The target is a putative Fis-like DNA-binding protein from Gammaproteobacteria: MDNKLVKHTHTAQPTTPPQTLRDSVHHSMTSYFKQLDGQPVTDVYQMVLAEIEAPLFETVMAYTKDNQTKASELLGLNRGTLRKKLKQYGLL

The starting design is an 81-residue minibinder: SKIEEVVREGRRLFEKFLRASPEDVEGPYGAFVTRLQGKLNAMVALRKYERETGERFSEAEIREVLRLAVEAAREAVREAQ

Modelled complex:
């Protein structure tokens, strides 16, 4: 007996391992590029990074009690780069 | 307004994503995905609007569009549940 029809009805797999953040981002970006359909690409890099960078910088600054020198050391960024990022996210 | 039109079109694009990938929205990163995809769809709509009309959005207007787009995407998710 061929069960191909059963396989087709289970393409939405709720019992599979939970999706990773990497997979979720990949799916979102795949959808986005399909929707672009030849539109010029704009500030995609920064928009995507901001979803991670903003909370990262918020929590590091809280952890270091606004000490930019310690924050730059924790983040592995030079102080000038850190200040630019903090201004971008409204944390300065 | 141009902001309302862009947010409405961005929501339409988000709902298309939601129908195609419900498990991404329902999964452990659903809140993150909703924010990201909502913003991405809104920017697609915004830049298309600028290209088609010749009007431009300021940085302040873009921030408002993105804020409203996240709210609209969250509403769409709630309505689908």
């Amino acid at each position: 007996m061929d069960n191909k029809l059963v396989k087709h009805t289970h393409t939405a797999q709720p019992t599979t391992p939970p999706q990773t953040l990497r997979d979720s981002v990949h799916h979102s970006m795949t959808s986005y590029f399909k929707q672009l359909d030849g539109q010029p690409v704009t500030d995609v890099y920064q928009m995507v990074l901001a979803e991670i960078e903003a909370p990262l910088f918020e929590t590091v600054m809280a952890y270091t009690k606004d000490n930019q020198t310690k924050a730059s050391e924790l983040l592995g960024l030079n102080r000038g780069t850190l200040r630019k990022k903090l201004k971008q996210y409204g944390l300065l | 307004s141009k902001i309302e039109e862009v947010v409405r079109e961005g929501r339409r694009l988000f709902e298309k994503f939601l129908r195609a990938s419900p498990e991404d929205v329902e999964g452990p990163y659903g809140a993150f995905v909703t924010r990201l995809q909502g913003k991405l769809n809104a920017m697609v709509a915004l830049r298309k609007y600028e290209r088609e009309t010749g009007e431009r959005f300021s940085e302040a207007e873009i921030r408002e569009v993105l804020r409203l787009a996240v709210e609209a995407a969250r509403e769409a998710v709630r309505e689908a549940q």

The site is mostly helical. The target offers hydrophobic side chains (L21, V25, Y32, M47, I52) among polar ones (S24, H27, S28, Q35, E51), and the binder meets them mainly with its third helix. All structures and outcomes here are computed predictions, not laboratory measurements. Each candidate makes one substitution in the parent sequence, meaning the best binder so far, and is compared with it.

## Candidate 1: L36A

Assume L36A is introduced in helix 3. Is binding predicted to drop?

Yes, it is predicted to drop. The leucine rests against target E51. Alanine has much less surface to offer, which may explain the loss, but the variant cannot be placed reliably enough to read its contacts.

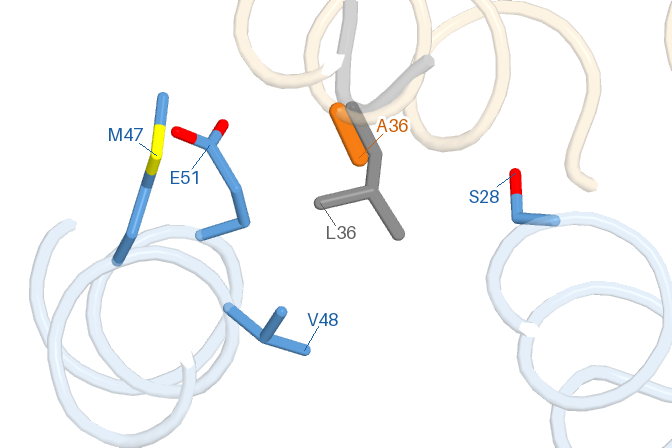
L36A near target S28, M47, V48 and E51, with the old side chain gray, the new one orange and target residues blue. Here and below, any dashes link polar atoms that lie close in one sampled model; the text follows the consensus of the predictions, so the two can differ.

## Candidate 2: Y29E

Is Y29E, in the loop before helix 3, affinity-enhancing, affinity-reducing or neutral?

It is predicted to reduce affinity. Tyrosine lies across target Q19, T20 and L21, whereas glutamate reaches only L21. A charged group is probably a poor replacement for a broad ring beside that leucine.

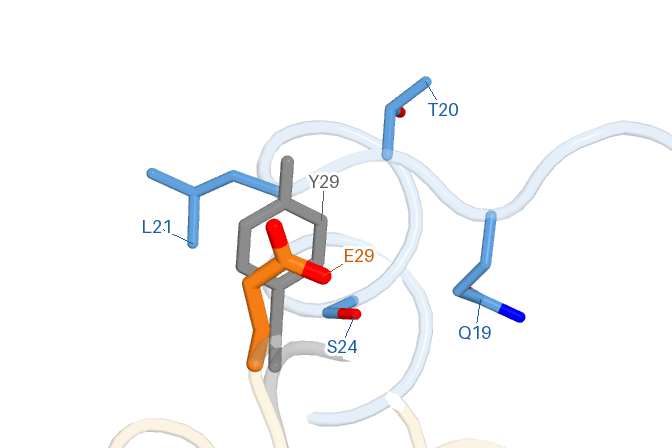
Y29E with target Q19, T20, L21 and S24.

## Candidate 3: E23S

Does E23S, in helix 2, weaken or strengthen the binder's grip?

Neither: the modelled grip is essentially unchanged. Glutamate and serine both just graze target Q19, so there seems little to gain or lose. The starting design remains the parent sequence.

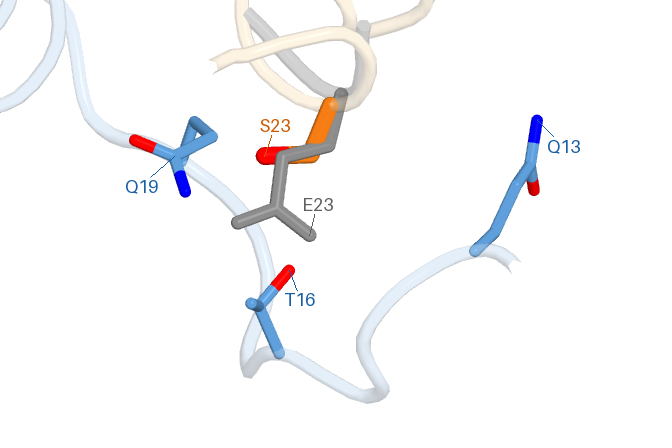
E23S with target Q13, T16 and Q19.

## Candidate 4: D24L

Does binding get worse or better with D24L, in helix 2?

Better, by prediction. Aspartate hydrogen-bonds to target Q19 and H27. Leucine gives up those bonds and sits against H27 and S28, suggesting that nonpolar bulk suits this spot. Elsewhere, binder K16 and F17 gain contacts with target Q35, although binder R51 leaves target Q39. D24L is carried forward.

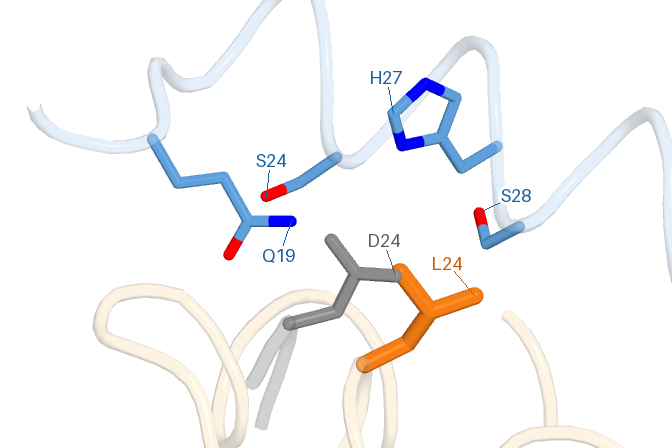
D24L with target Q19, S24, H27 and S28.

## Candidate 5: Q37E

Suppose Q37E is made in helix 3. Is binding expected to fall?

Yes, it is expected to fall steeply. Glutamine hydrogen-bonds to both the side chain and backbone of target S28. Glutamate keeps only the side-chain bond, and the binder shifts, its L13 and K16 losing their contacts with target Q35. A carboxylate cannot donate hydrogen bonds as an amide does, and partly burying its charge is probably costly.

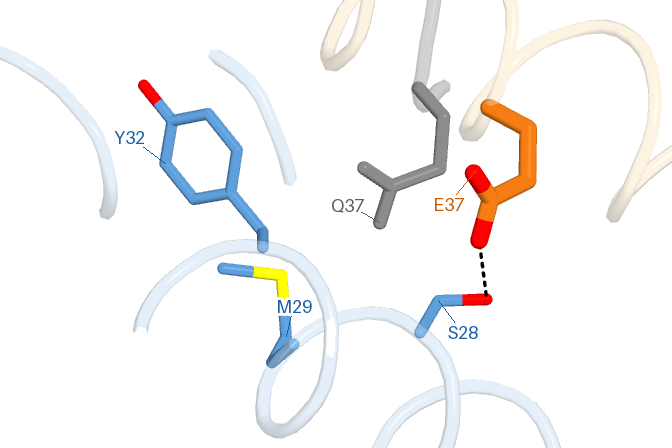
Q37E with target S28, M29 and Y32.

## Candidate 6: L36S

How would you classify L36S: affinity-enhancing, affinity-reducing or neutral?

It is computed to be neutral and is not kept. Leucine now touches target V48 and E51, while serine only brushes E51. Binder L40 takes up the contact with target V48, and binder E23 reaches target T15 and T16. These gains may compensate in this parent sequence, which differs from the one in which alanine fared worse.

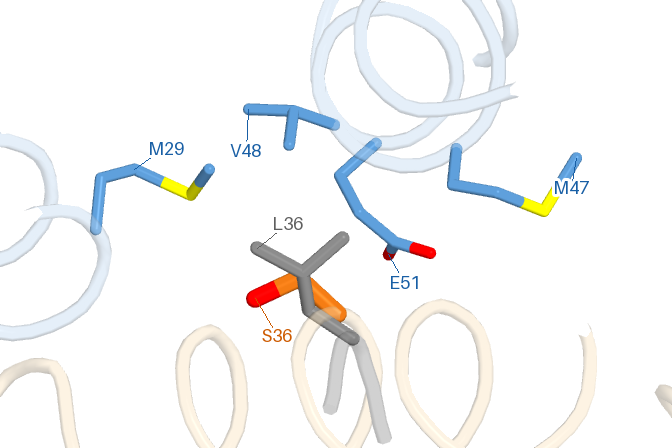
L36S with target M29, M47, V48 and E51.

## Candidate 7: K16H

Would K16H, in helix 1, loosen or tighten the hold on the target?

Neither, as the predicted hold stays level. Histidine leans on target Q35 as lysine does, so this contact apparently does not require lysine. The parent sequence stands.

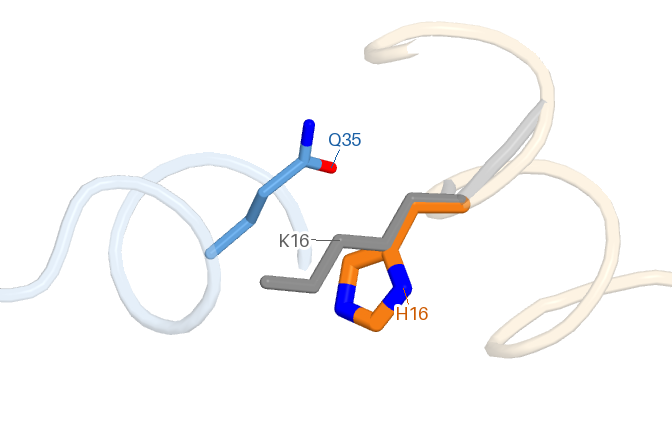
K16H beside target Q35, with the old binder laid onto the new pose.

## Candidate 8: L36H

Is binding likely to be worse or better with L36H?

Far worse, the prediction says. Histidine trades the packing against target V48 and E51 for a hydrogen bond to target S28, and binder Q37 loses a bond to that serine. Q37 also loses it in the neutral L36S variant, so the likelier problem is fitting a rigid, polar ring into this space.

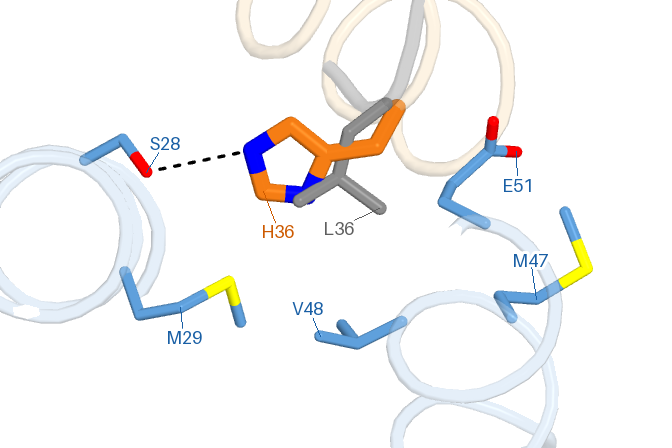
L36H with target S28, M29, M47, V48 and E51.

## Candidate 9: Y29Q

If Y29Q is introduced, is binding predicted to drop?

Yes, and the predicted drop is large. Glutamine touches target T20, L21 and S24, just as tyrosine does, so the local contacts do not explain it. Farther away, binder K16 and F17 lose contacts with target Q35. Since glutamate also fares poorly here, the ring may help seat the binder as a whole.

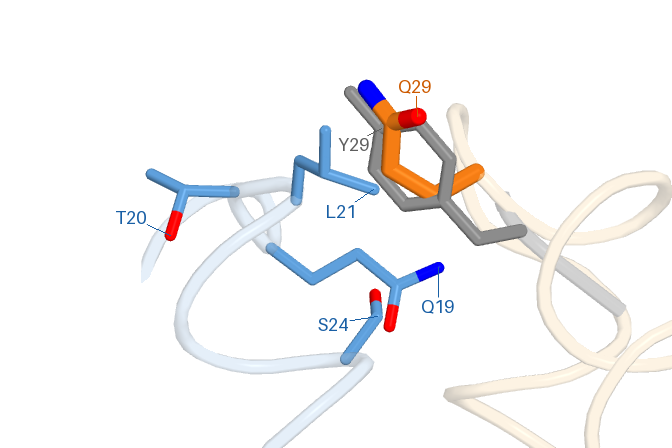
Y29Q with target Q19, T20, L21 and S24.

## Candidate 10: Q37L

Does Q37L enhance affinity, reduce it or leave it alone?

It enhances predicted affinity. Glutamine's hydrogen bonds to target S28 give way to leucine's contact with target Y32. Leucine can cover an aromatic ring without stripping water from a polar group of its own, which plausibly repays the lost bonds. Q37L joins D24L in the parent sequence.

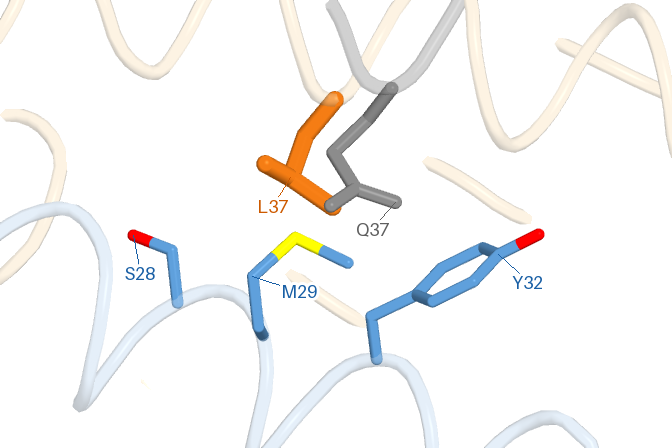
Q37L with target S28, M29 and Y32.

## Candidate 11: L13D

Does L13D, in helix 1, weaken or strengthen the grip?

It weakens the modelled grip. The backbone at this position still hydrogen-bonds to target Q35, but binder N41 loses its bond to Q35, and binder R35 no longer packs against target E51. Aspartate is a poor helix former, so it may act indirectly by unsettling the binder's helices.

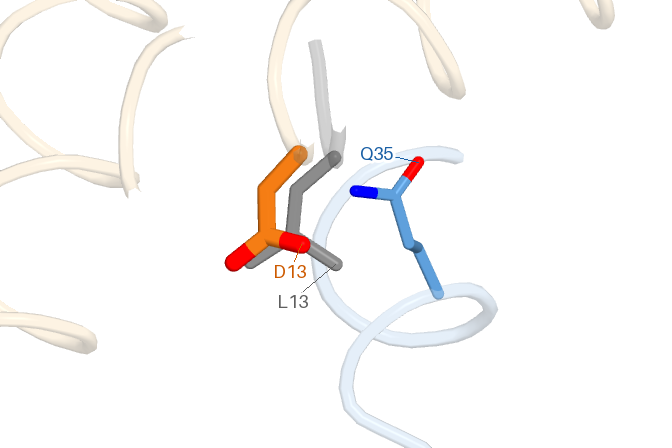
L13D beside target Q35.

## Candidate 12: N41W

With N41W in helix 3, does binding get worse or better?

It is expected to get better. Asparagine offers a hydrogen bond to target Q35, whereas tryptophan spreads over target Y32, Q35 and L36. Its large ring probably buries hydrophobic surface that the short amide leaves uncovered. The parent sequence now carries N41W as well.

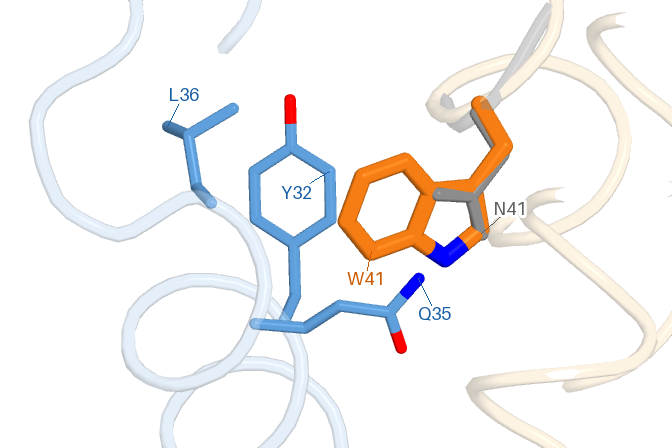
N41W with target Y32, Q35 and L36.

## Candidate 13: L13R

Assume L13R is introduced. Is binding predicted to decline?

No, it is predicted to stay level, and leucine is retained. Arginine preserves the backbone bond to target Q35 and adds a hydrogen bond to target Q39. Competition from water may leave that extra bond worth little. Unlike aspartate, arginine sits comfortably in helices, which could be why it is tolerated.

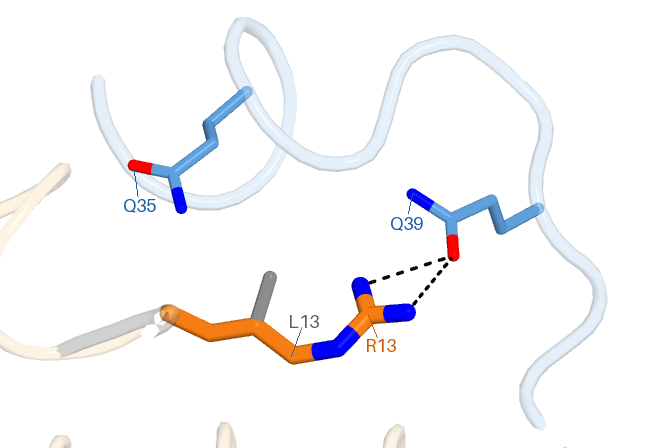
L13R with target Q35 and Q39.

## Candidate 14: V33Y

Should V33Y, in helix 3, be classed as affinity-enhancing, affinity-reducing or neutral?

It is computed to be strongly affinity-reducing. Valine only skims target S24 and S28. Tyrosine presses on both and hydrogen-bonds to target S24 and the backbone of V25. Meanwhile, binder L13 and K16 lose their contacts with target Q35, and binder F17 moves from target S28 onto Y32 and Q35. The added bulk seems to disturb the wider fit.

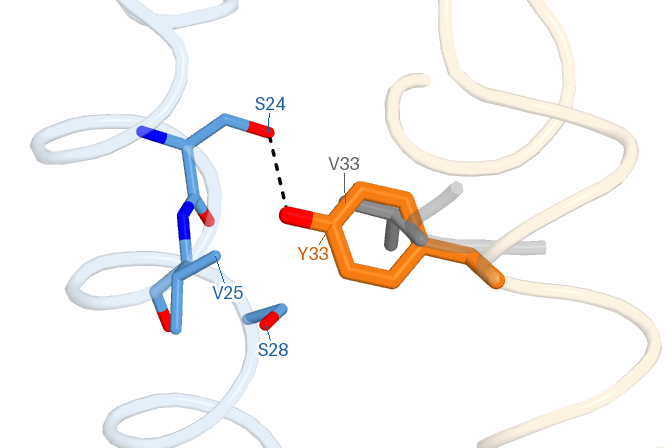
V33Y with target S24, V25 and S28.

## Candidate 15: L37Q

Does the reversion L37Q weaken or strengthen the hold?

Neither: the predicted hold is about the same, so leucine stays. Glutamine gives up target Y32 and again hydrogen-bonds to the backbone of target S28. Leucine's earlier advantage thus appears to depend on context, perhaps fading because binder W41 now also covers Y32.

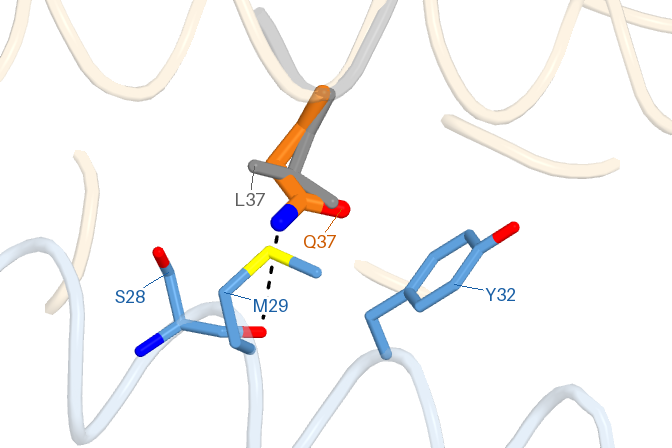
L37Q with target S28, M29 and Y32.

## Candidate 16: K16N

Does the K16N variant bind worse or better?

Most likely neither, according to the prediction. Lysine lies against target Q35, which the shorter asparagine scarcely reaches. Together with K16H, this suggests that the contact contributes little. The parent sequence is unchanged.

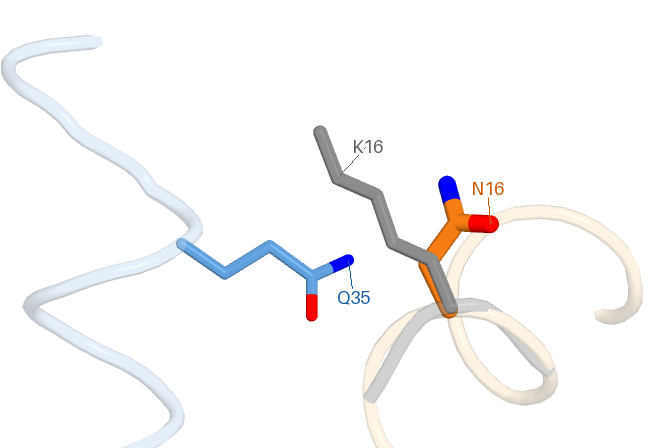
K16N beside target Q35.

## What the target wants

The best design carries D24L, Q37L and N41W. It has a confidently modelled interface and is predicted to bind far better than the starting design.

Its sequence is: SKIEEVVREGRRLFEKFLRASPELVEGPYGAFVTRLLGKLWAMVALRKYERETGERFSEAEIREVLRLAVEAAREAVREAQ

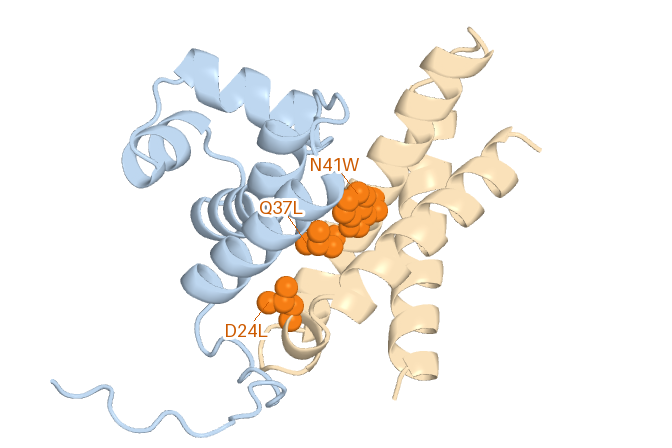
The final complex, with the target pale blue, the binder pale orange and side chains that differ from the start as orange spheres.

The predictions favor well-placed hydrophobic side chains on the binder: leucine at 24 against target H27 and S28, tryptophan at 41 over target Y32, Q35 and L36, and tyrosine at 29 beside target L21. Position 37 takes leucine, although glutamine does about as well once W41 is present. Along helix 3, binder F32, L40, M43 and V44 cover more hydrophobic surface, while R35 and K39 form salt bridges with target E51, and binder R47 with target D43. No candidate tests those positions.

The predictions disfavor an acidic side chain at binder positions 13, 29 and 37, glutamine at 29, and tyrosine's bulk at 33. Position 36 accepts leucine or serine, but fares worse with alanine in the starting design and far worse with histidine. Positions 16 and 23 tolerate the substitutions tried. Overall, added hydrogen bonds bring no predicted gain here, and the favored changes add nonpolar contact while preserving the fit of helix 1 against target Q35.